# Reshaping a nanobody against a Blastococcus DUF4254 protein

The surface this nanobody covers is made mostly of loops and short strands, with a stretch of helix alongside. It belongs to a DUF4254 domain-containing protein from an unclassified Blastococcus, and it mixes acidic side chains with aromatic and aliphatic ones.

Target sequence: MADRTPTVVELMAEHTDAFLWNRSPDQQPDDDYVVDPAALGISPELVARLATWNVEWSRRALDLGGPGDRVVEAAAWAREGLRLAHRLQNEFDALGHDIDVRCAHDDDPRPLRERRGP

Starting nanobody: EVQLVESGGGLVQPGGSLRLSCAASGVTYSIKMVGWFRQAPGKGREFVATHSTYGGRSRTNYADSVKGRFTISRDNAGNSVYLQMNSLRAEDTAVYYCLFRVRLSEGSRLTVEYWGQGTQVTVSS

The two are predicted to dock like this:
């Protein structure tokens, strides 16, 4: 049973504490699907901002979602998510991790390294 | 337009079981996550269980208060979600809502969340 460093991660908000997901194509069934950015050396300040951003998604969806309602992502929140994903990519790169970051809240599915920013 | 209809709620004694169902109609694009949330009187809506599917992989998650007692499942078509609730307690009394997270449009990675109307679960001696 080996703990494999992910090669692709995705920032995706959920109604739980998890917001960073292993999307590596070589992922095995026993690998953790939830990625802990602190365990990979991401700064505590960025970890806290990511967590706050994730909570904001859940808070908005729960506050605005009444019986029979439809809740679409807020553009400003999604843009902040993309900005945080770029920062996460920069921190992974600075740490020497070969990890591609993607953002689920942006329509461009390419890894962020292949893009010129938001 | 996507519509969600919950059913299966009711009055049950402590230790009893109920099975909630949620049927979706009008689903055109892929369903990325389904879930159950609940709201007790005078409280905020809280997470109960989710089943997410991304990249052909599935993950379930449960609130600590229901782990081992509740089981989320989906039918093969994916348009219905269920919550099997065993060993029910008075604190499980709430309106239960289903949630579907659906791709906003073909080709879009953005999503929209649809909420059901709710079904009442009452656990009382």
């Amino acid at each position: 049973m080996a703990d494999r460093t992910p090669t692709v991660v995705e920032l995706m908000a959920e109604h739980t504490d998890a917001f960073l997901w292993n999307r590596s194509p070589d992922q095995q069934p026993d690998d953790d699907y939830v990625v802990d950015p602190a365990a990979l050396g991401i700064s505590p300040e960025l970890v806290a901002r990511l967590a706050t951003w994730n909570v904001e998604w859940s808070r908005r969806a729960l506050d605005l979602g009444g019986p029979g309602d439809r809740v679409v992502e807020a553009a400003a929140w999604a843009r902040e998510g993309l900005r945080l994903a770029h920062r996460l990519q920069n921190e992974f790169d600075a740490l020497g991790h070969d990890i591609d970051v993607r953002c689920a809240h942006d329509d461009d599915p390419r890894p962020l390294r292949e893009r010129r920013g938001p | 337009e996507v519509q969600l209809v919950e059913s299966g709620g009711g009055l049950v004694q402590p230790g009893g079981s109920l099975r909630l169902s949620c049927a979706a109609s009008g689903v055109t694009y892929s369903i990325k996550m389904v879930g159950w949330f609940r709201q007790a009187p005078g409280k905020g809506r809280e997470f109960v269980a989710t089943h997410s599917t991304y990249g052909g992989r599935s993950r379930t998650n449960y609130a600590d208060s229901v782990k081992g007692r509740f089981t989320i499942s989906r039918d093969n078509a994916g348009n219905s979600v269920y919550l099997q609730m065993n060993s029910l307690r008075a604190e499980d009394t709430a309106v239960y809502y289903c949630l579907f997270r659906v791709r906003l449009s073909e080709g879009s990675r953005l999503t929209v969340e649809y909420w059901g109307q709710g079904t009442q679960v009452t656990v009382s001696s």

All structures and binding effects here are computed, so experiments might tell a different story. Numbering runs sequentially along each chain, without an antibody scheme. Every substitution is in the binder, and each step is compared with the baseline, the best design so far.

## Step 1: R101->T

What happens when this CDR3 arginine becomes threonine?

Prediction: A large loss. R101 hydrogen-bonds to the backbone of target A13, and with threonine the binder has no reliable placement. The short side chain probably cannot span that distance.

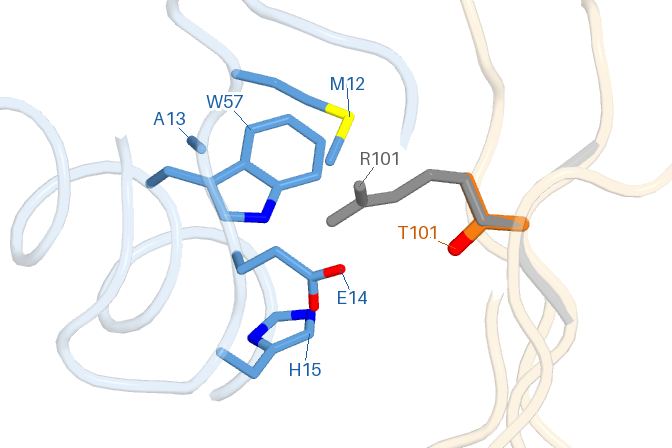
R101->T overlaid on the earlier pose near target A13 and W57, with the old side chain gray, the new one orange and target residues blue. Dashes in these pictures mark polar contacts in a single prediction; the text counts only contacts that most of the models share.

## Step 2: S58->T, L110->R, E113->D

How does one CDR2 substitution combine with two in CDR3?

Prediction: The effect is strongly negative, and the pose becomes uncertain. In the baseline, S58 grazes target Y33, L110 rests on target H105 to D107, and E113 hydrogen-bonds to target H15. Aspartate keeps the charge with less reach, but no substitution can be singled out.

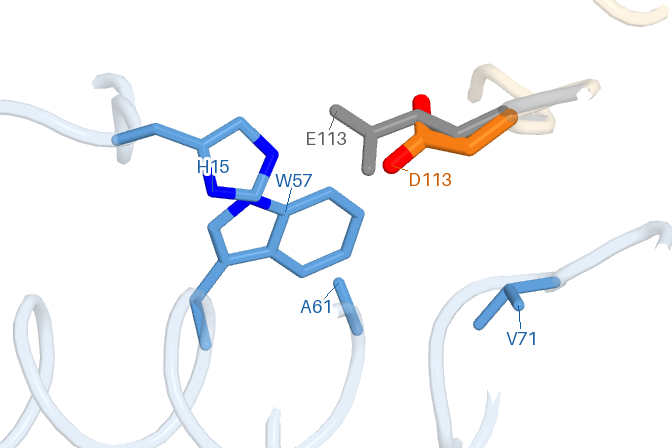
E113->D overlaid on the earlier pose beside target H15, W57 and V71.

## Step 3: R101->S, R109->Y, E113->K

What follows from replacing three charged CDR3 residues?

Prediction: Affinity is expected to fall sharply. No dependable complex emerges. Tyrosine cannot reproduce the salt bridge from R109 to target E10, lysine reverses the charge beside target H15, and serine lacks the length of R101.

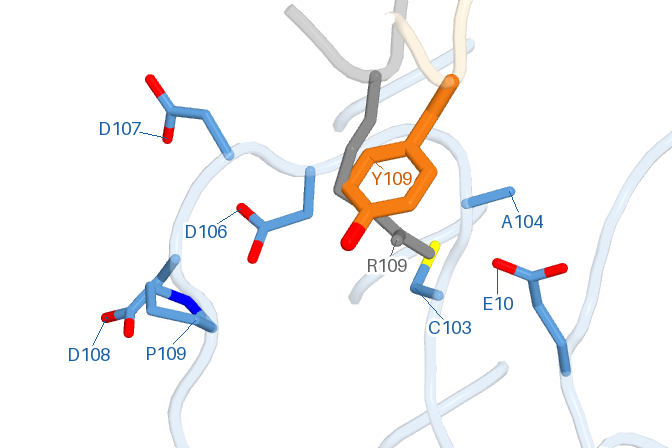
R109->Y with target E10, D106 and D107.

## Step 4: T50->P, S58->D, E113->Q

What if two CDR2 positions change while E113 becomes an amide?

Prediction: A loss, with the binding mode unresolved. T50 and S58 only brush target E14 and Y33, respectively. Proline could distort the backbone, or the contact with target H15 could depend on glutamate's charge.

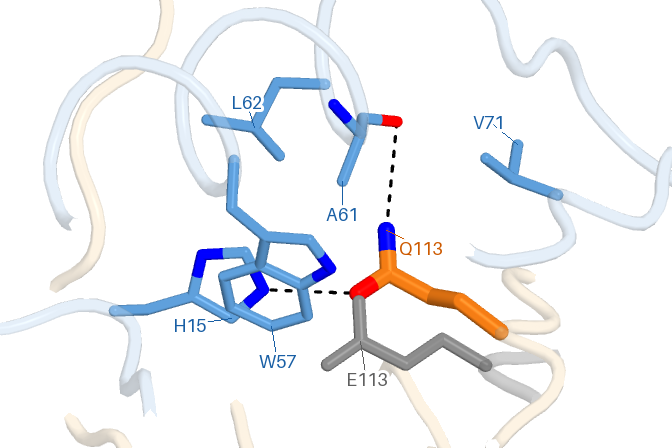
E113->Q beside target H15 and W57.

## Step 5: R59->F, R101->I, T111->V

How do three hydrophobic replacements across CDR2 and CDR3 fare?

Prediction: They are expected to reduce affinity greatly, and no clear pose remains. In the baseline, R59 lies against target Y33 and the T111 backbone bonds to target E73. Isoleucine also cannot supply the side-chain hydrogen bond of R101, which might explain the result by itself.

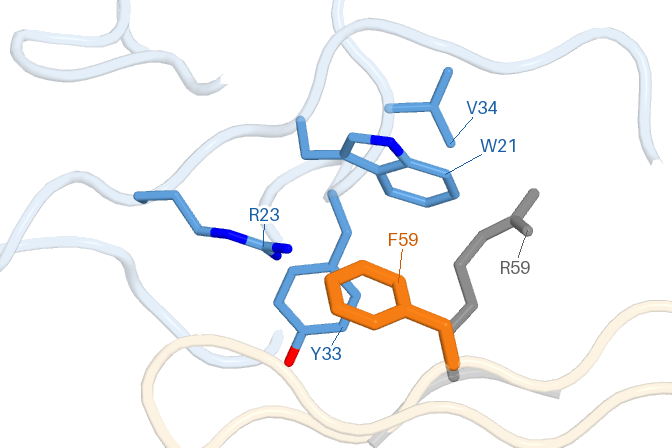
R59->F overlaid on the earlier pose near target W21, Y33 and V34.

## Step 6: Y54->Q, L99->V, R101->P, Y114->F

What comes of changing a CDR2 tyrosine and three CDR3 residues?

Prediction: A large loss, without a trustworthy pose. The substitutions remove the ring lying on target R23, shorten a residue skimming target H15, and delete the donors to target A13 and R70. Their separate costs are unknown.

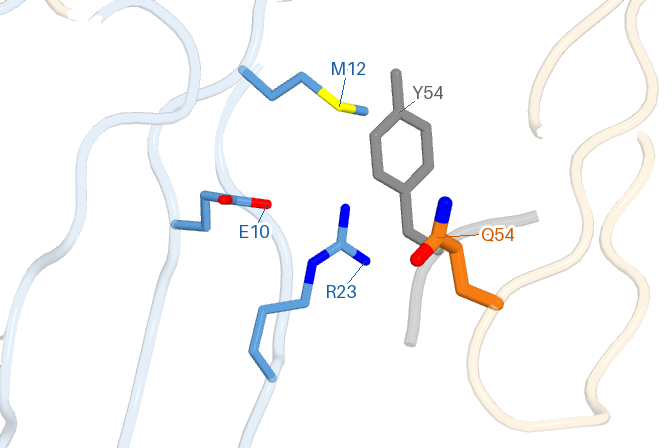
Y54->Q overlaid on the earlier pose near target E10, M12 and R23.

## Step 7: S52->R, L104->Y, R109->N

What if CDR2 acquires an arginine while CDR3 trades one away and adds a ring?

Prediction: The net effect is negative. R52 forms a salt bridge with target E14, and Y104 packs against target V72, both previously faint contacts. N109 keeps bonds to target D106 and D107 but loses the E10 salt bridge and C103 backbone bond, which may outweigh those additions.

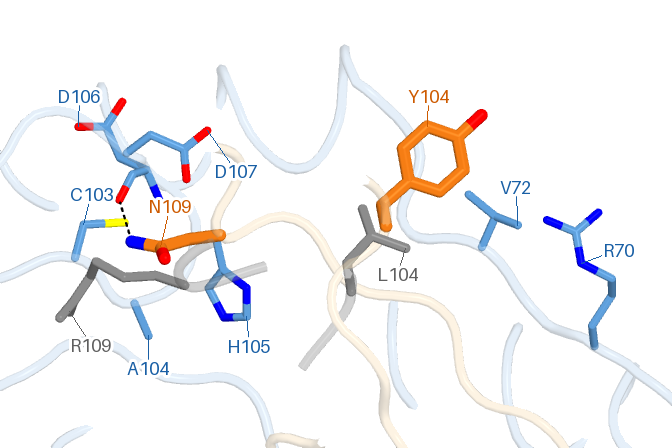
R109->N and L104->Y with target V72, D106 and D107.

## Step 8: Y54->S

What does a small polar residue do at this CDR2 position?

Prediction: It is expected to reduce affinity. Serine still touches target R23 and even adds a hydrogen bond to it. A plausible explanation is that an aromatic face suits the arginine better than a small hydroxyl does.

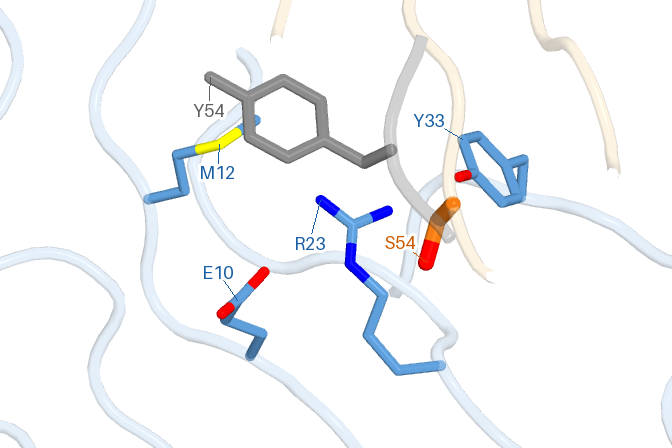
Y54->S near target R23 and Y33.

## Step 9: S52->R, R101->W, L104->E, Y114->H

How does R52 fare with a different set of CDR3 partners?

Prediction: The effect is heavily negative, and the binder cannot be placed with confidence. Tryptophan replaces the arginine reaching target A13, while positions 104 and 114 change beside target R70. Bulk alone does not seem to stand in for R101, though the other substitutions cloud the comparison.

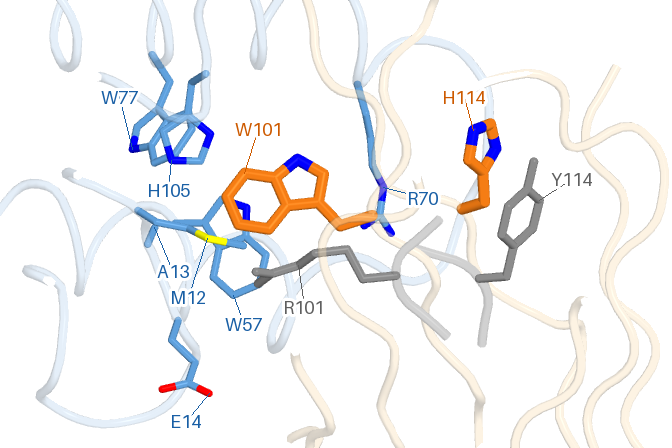
R101->W and Y114->H with target A13, W57 and R70.

## Step 10: T53->S, S108->K, L110->T, Y114->F

What do a smaller CDR2 residue and three CDR3 substitutions bring?

Prediction: A gain, and all four enter the baseline. K108 turns a hydrogen bond with target D107 into a salt bridge. T110 adds a backbone bond to D107 and packs on target E73 and H105. F114 stays against target R70 without its hydrogen bond, and S53 grazes target Y33. Better pairing with the acidic loop may help, but the credit is shared.

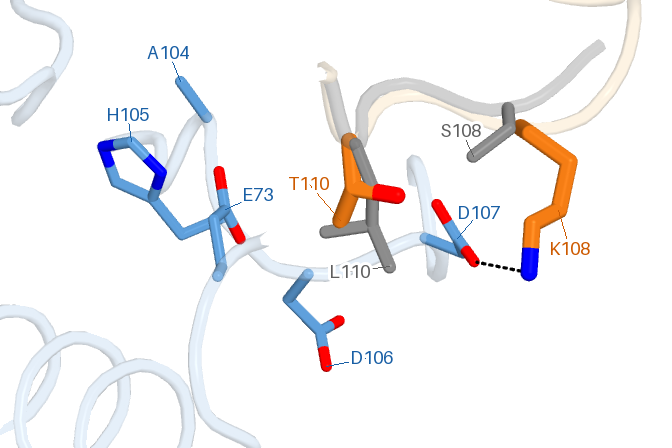
L110->T and S108->K beside target E73, H105 and D107.

## Step 11: Y54->F

What happens when this CDR2 ring loses its hydroxyl?

Prediction: Essentially no change, and the baseline keeps tyrosine. F54 preserves the packing on target R23 and the backbone bond to target Y33, against which it now also rests. Together with the serine result, this suggests that the ring is what counts.

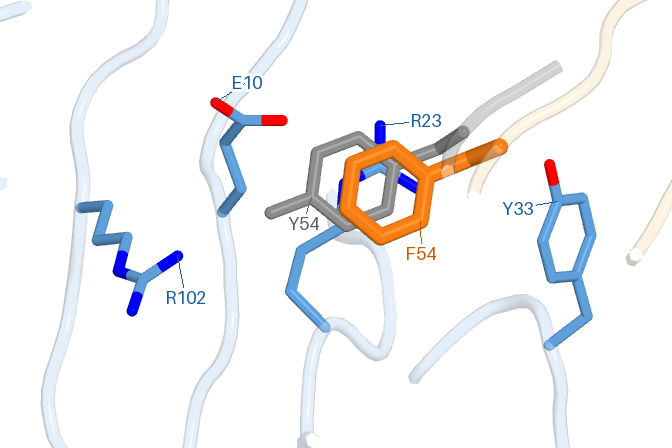
Y54->F near target R23 and Y33.

## Step 12: Y54->E, R57->P, S58->M, K108->Y

What is the effect of three CDR2 substitutions plus a tyrosine in CDR3?

Prediction: A steep loss. E54 puts a negative charge near target E10. P57 gives up the arginine's hydrogen bonds to target Q27, P29 and D31, M58 makes no lasting contact, and Y108 forfeits the salt bridge to target D107. Repulsion and missing bonds probably add up.

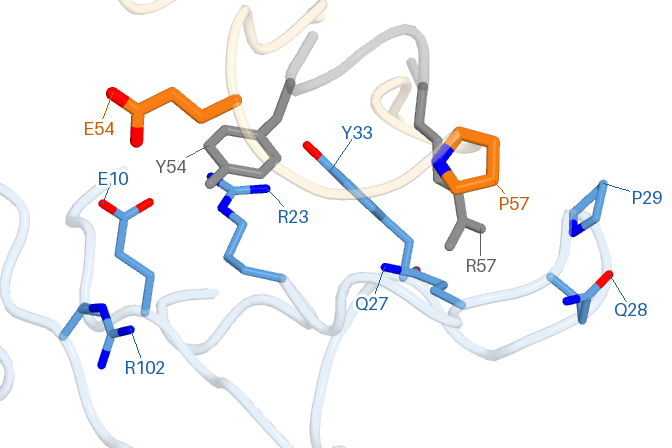
R57->P and Y54->E with target E10, R23, Q27 and P29.

## Step 13: S53->R, R101->Y, K108->E

How does redistributing charge between CDR2 and CDR3 play out?

Prediction: It is expected to reduce affinity severely, leaving the pose undetermined. Besides replacing R101, it puts an acid where lysine pairs with target D107 and a long side chain near target Y33.

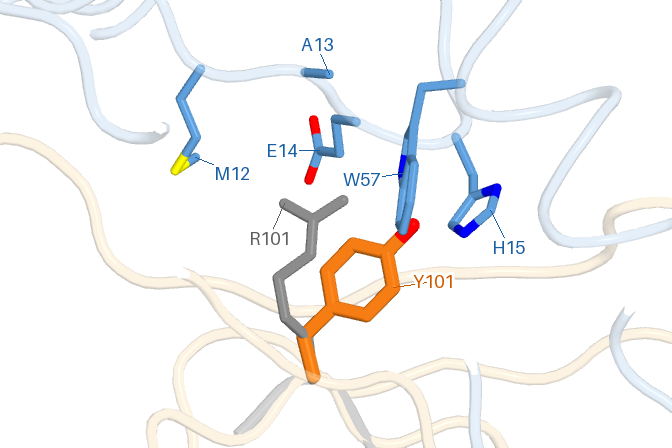
R101->Y overlaid on the earlier pose near target A13, H15 and W57.

## Step 14: S53->W, R59->Y, T110->H, E113->M

What do three rings and a methionine do in CDR2 and CDR3?

Prediction: A large loss, again with no settled arrangement. In the baseline, R59 lies against target W21, Y33 and V34, and T110 against target E73 and H105, so rings might fit poorly. Methionine also cannot match the hydrogen bond from E113 to target H15.

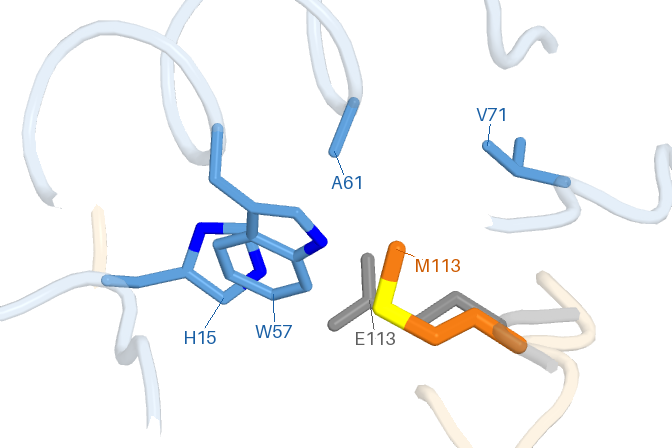
E113->M beside target H15, W57 and V71.

## Step 15: K32->I

What happens when a CDR1 lysine becomes isoleucine?

Prediction: The effect is positive, and I32 joins the baseline. Lysine has no stable partner, whereas isoleucine packs against target M12, a likely hydrophobic match. Elsewhere, binder R101 settles against target W57 and binder R103 pairs with target E10, although binder S52 loses its bond to target E14.

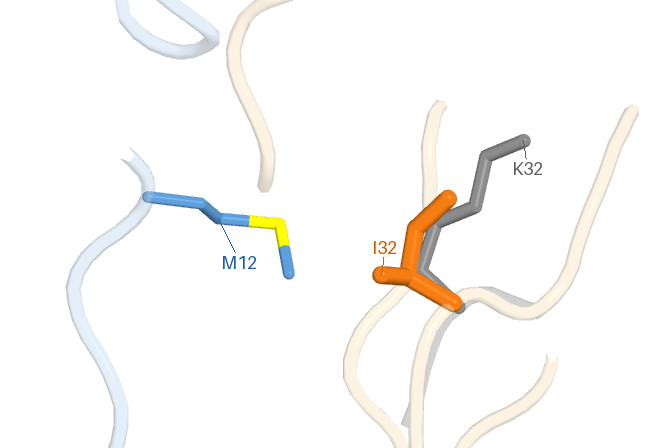
K32->I beside target M12.

## Step 16: M33->Y, L99->I, E106->P

How does a CDR1 tyrosine combine with two CDR3 substitutions?

Prediction: The set is expected to enhance affinity, and all three carry forward. Where methionine only skims target E14 and H15, tyrosine packs on both and hydrogen-bonds to target H15 and W57. I99 still just grazes H15, and position 106 stays out of steady contact. Tyrosine offers the clearest explanation, though proline could help by stiffening the loop.

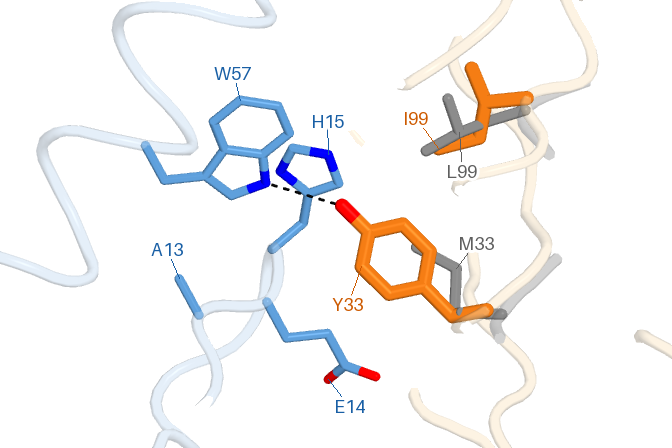
M33->Y and L99->I with target E14, H15 and W57.

## Step 17: Y33->R, K108->S, T110->L

What if CDR1 takes an arginine while two CDR3 positions revert?

Prediction: A major loss, with no convincing pose. Serine and leucine, near target D107, are both compatible with the starting complex. Suspicion therefore falls on removing the ring beside target H15 and W57, although that substitution is not tested alone.

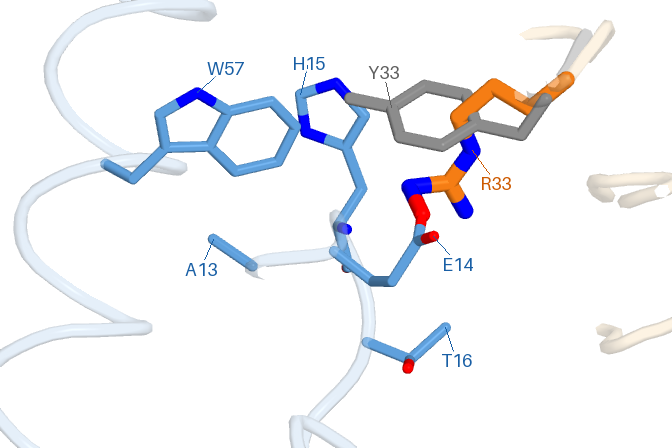
Y33->R near target E14, H15 and W57.

## The resulting design

The best design is the one from step 16, with a confidently modelled interface and a large predicted gain over the start. It carries K32->I, M33->Y, T53->S, L99->I, E106->P, S108->K, L110->T and Y114->F.

Final nanobody: EVQLVESGGGLVQPGGSLRLSCAASGVTYSIIYVGWFRQAPGKGREFVATHSSYGGRSRTNYADSVKGRFTISRDNAGNSVYLQMNSLRAEDTAVYYCIFRVRLSPGKRTTVEFWGQGTQVTVSS

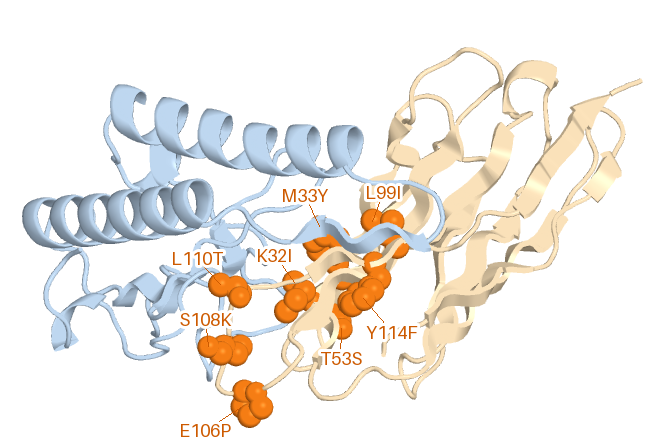
The whole final complex, with the target pale blue, the binder pale orange and side chains that differ from the start as orange spheres.

## What this target wants

The predictions favor a long, positively charged side chain at binder position 101, where arginine reaches target A13, W57 and E73. They also favor keeping E113 against target H15 and R109 against target E10 and the acidic loop, although those two change only alongside other substitutions. Backbone bonds from binder residues 113, 115 and 116 to the target strand spanning G68 to V71 persist from start to finish, as does framework F37 packing on target H15 and L62.

In CDR1, the preferred residues are a hydrophobe at 32 for target M12 and a hydrogen-bonding aromatic at 33 for target H15 and W57. In CDR2, they are tyrosine or phenylalanine at 54 for target R23, with R57 and R59 retained around target Y33.

The predictions argue against replacing R101 or shrinking the ring at 54 and, less directly, against placing acids near target E10 or D107. An added hydrogen bond or salt bridge does not by itself ensure a predicted gain.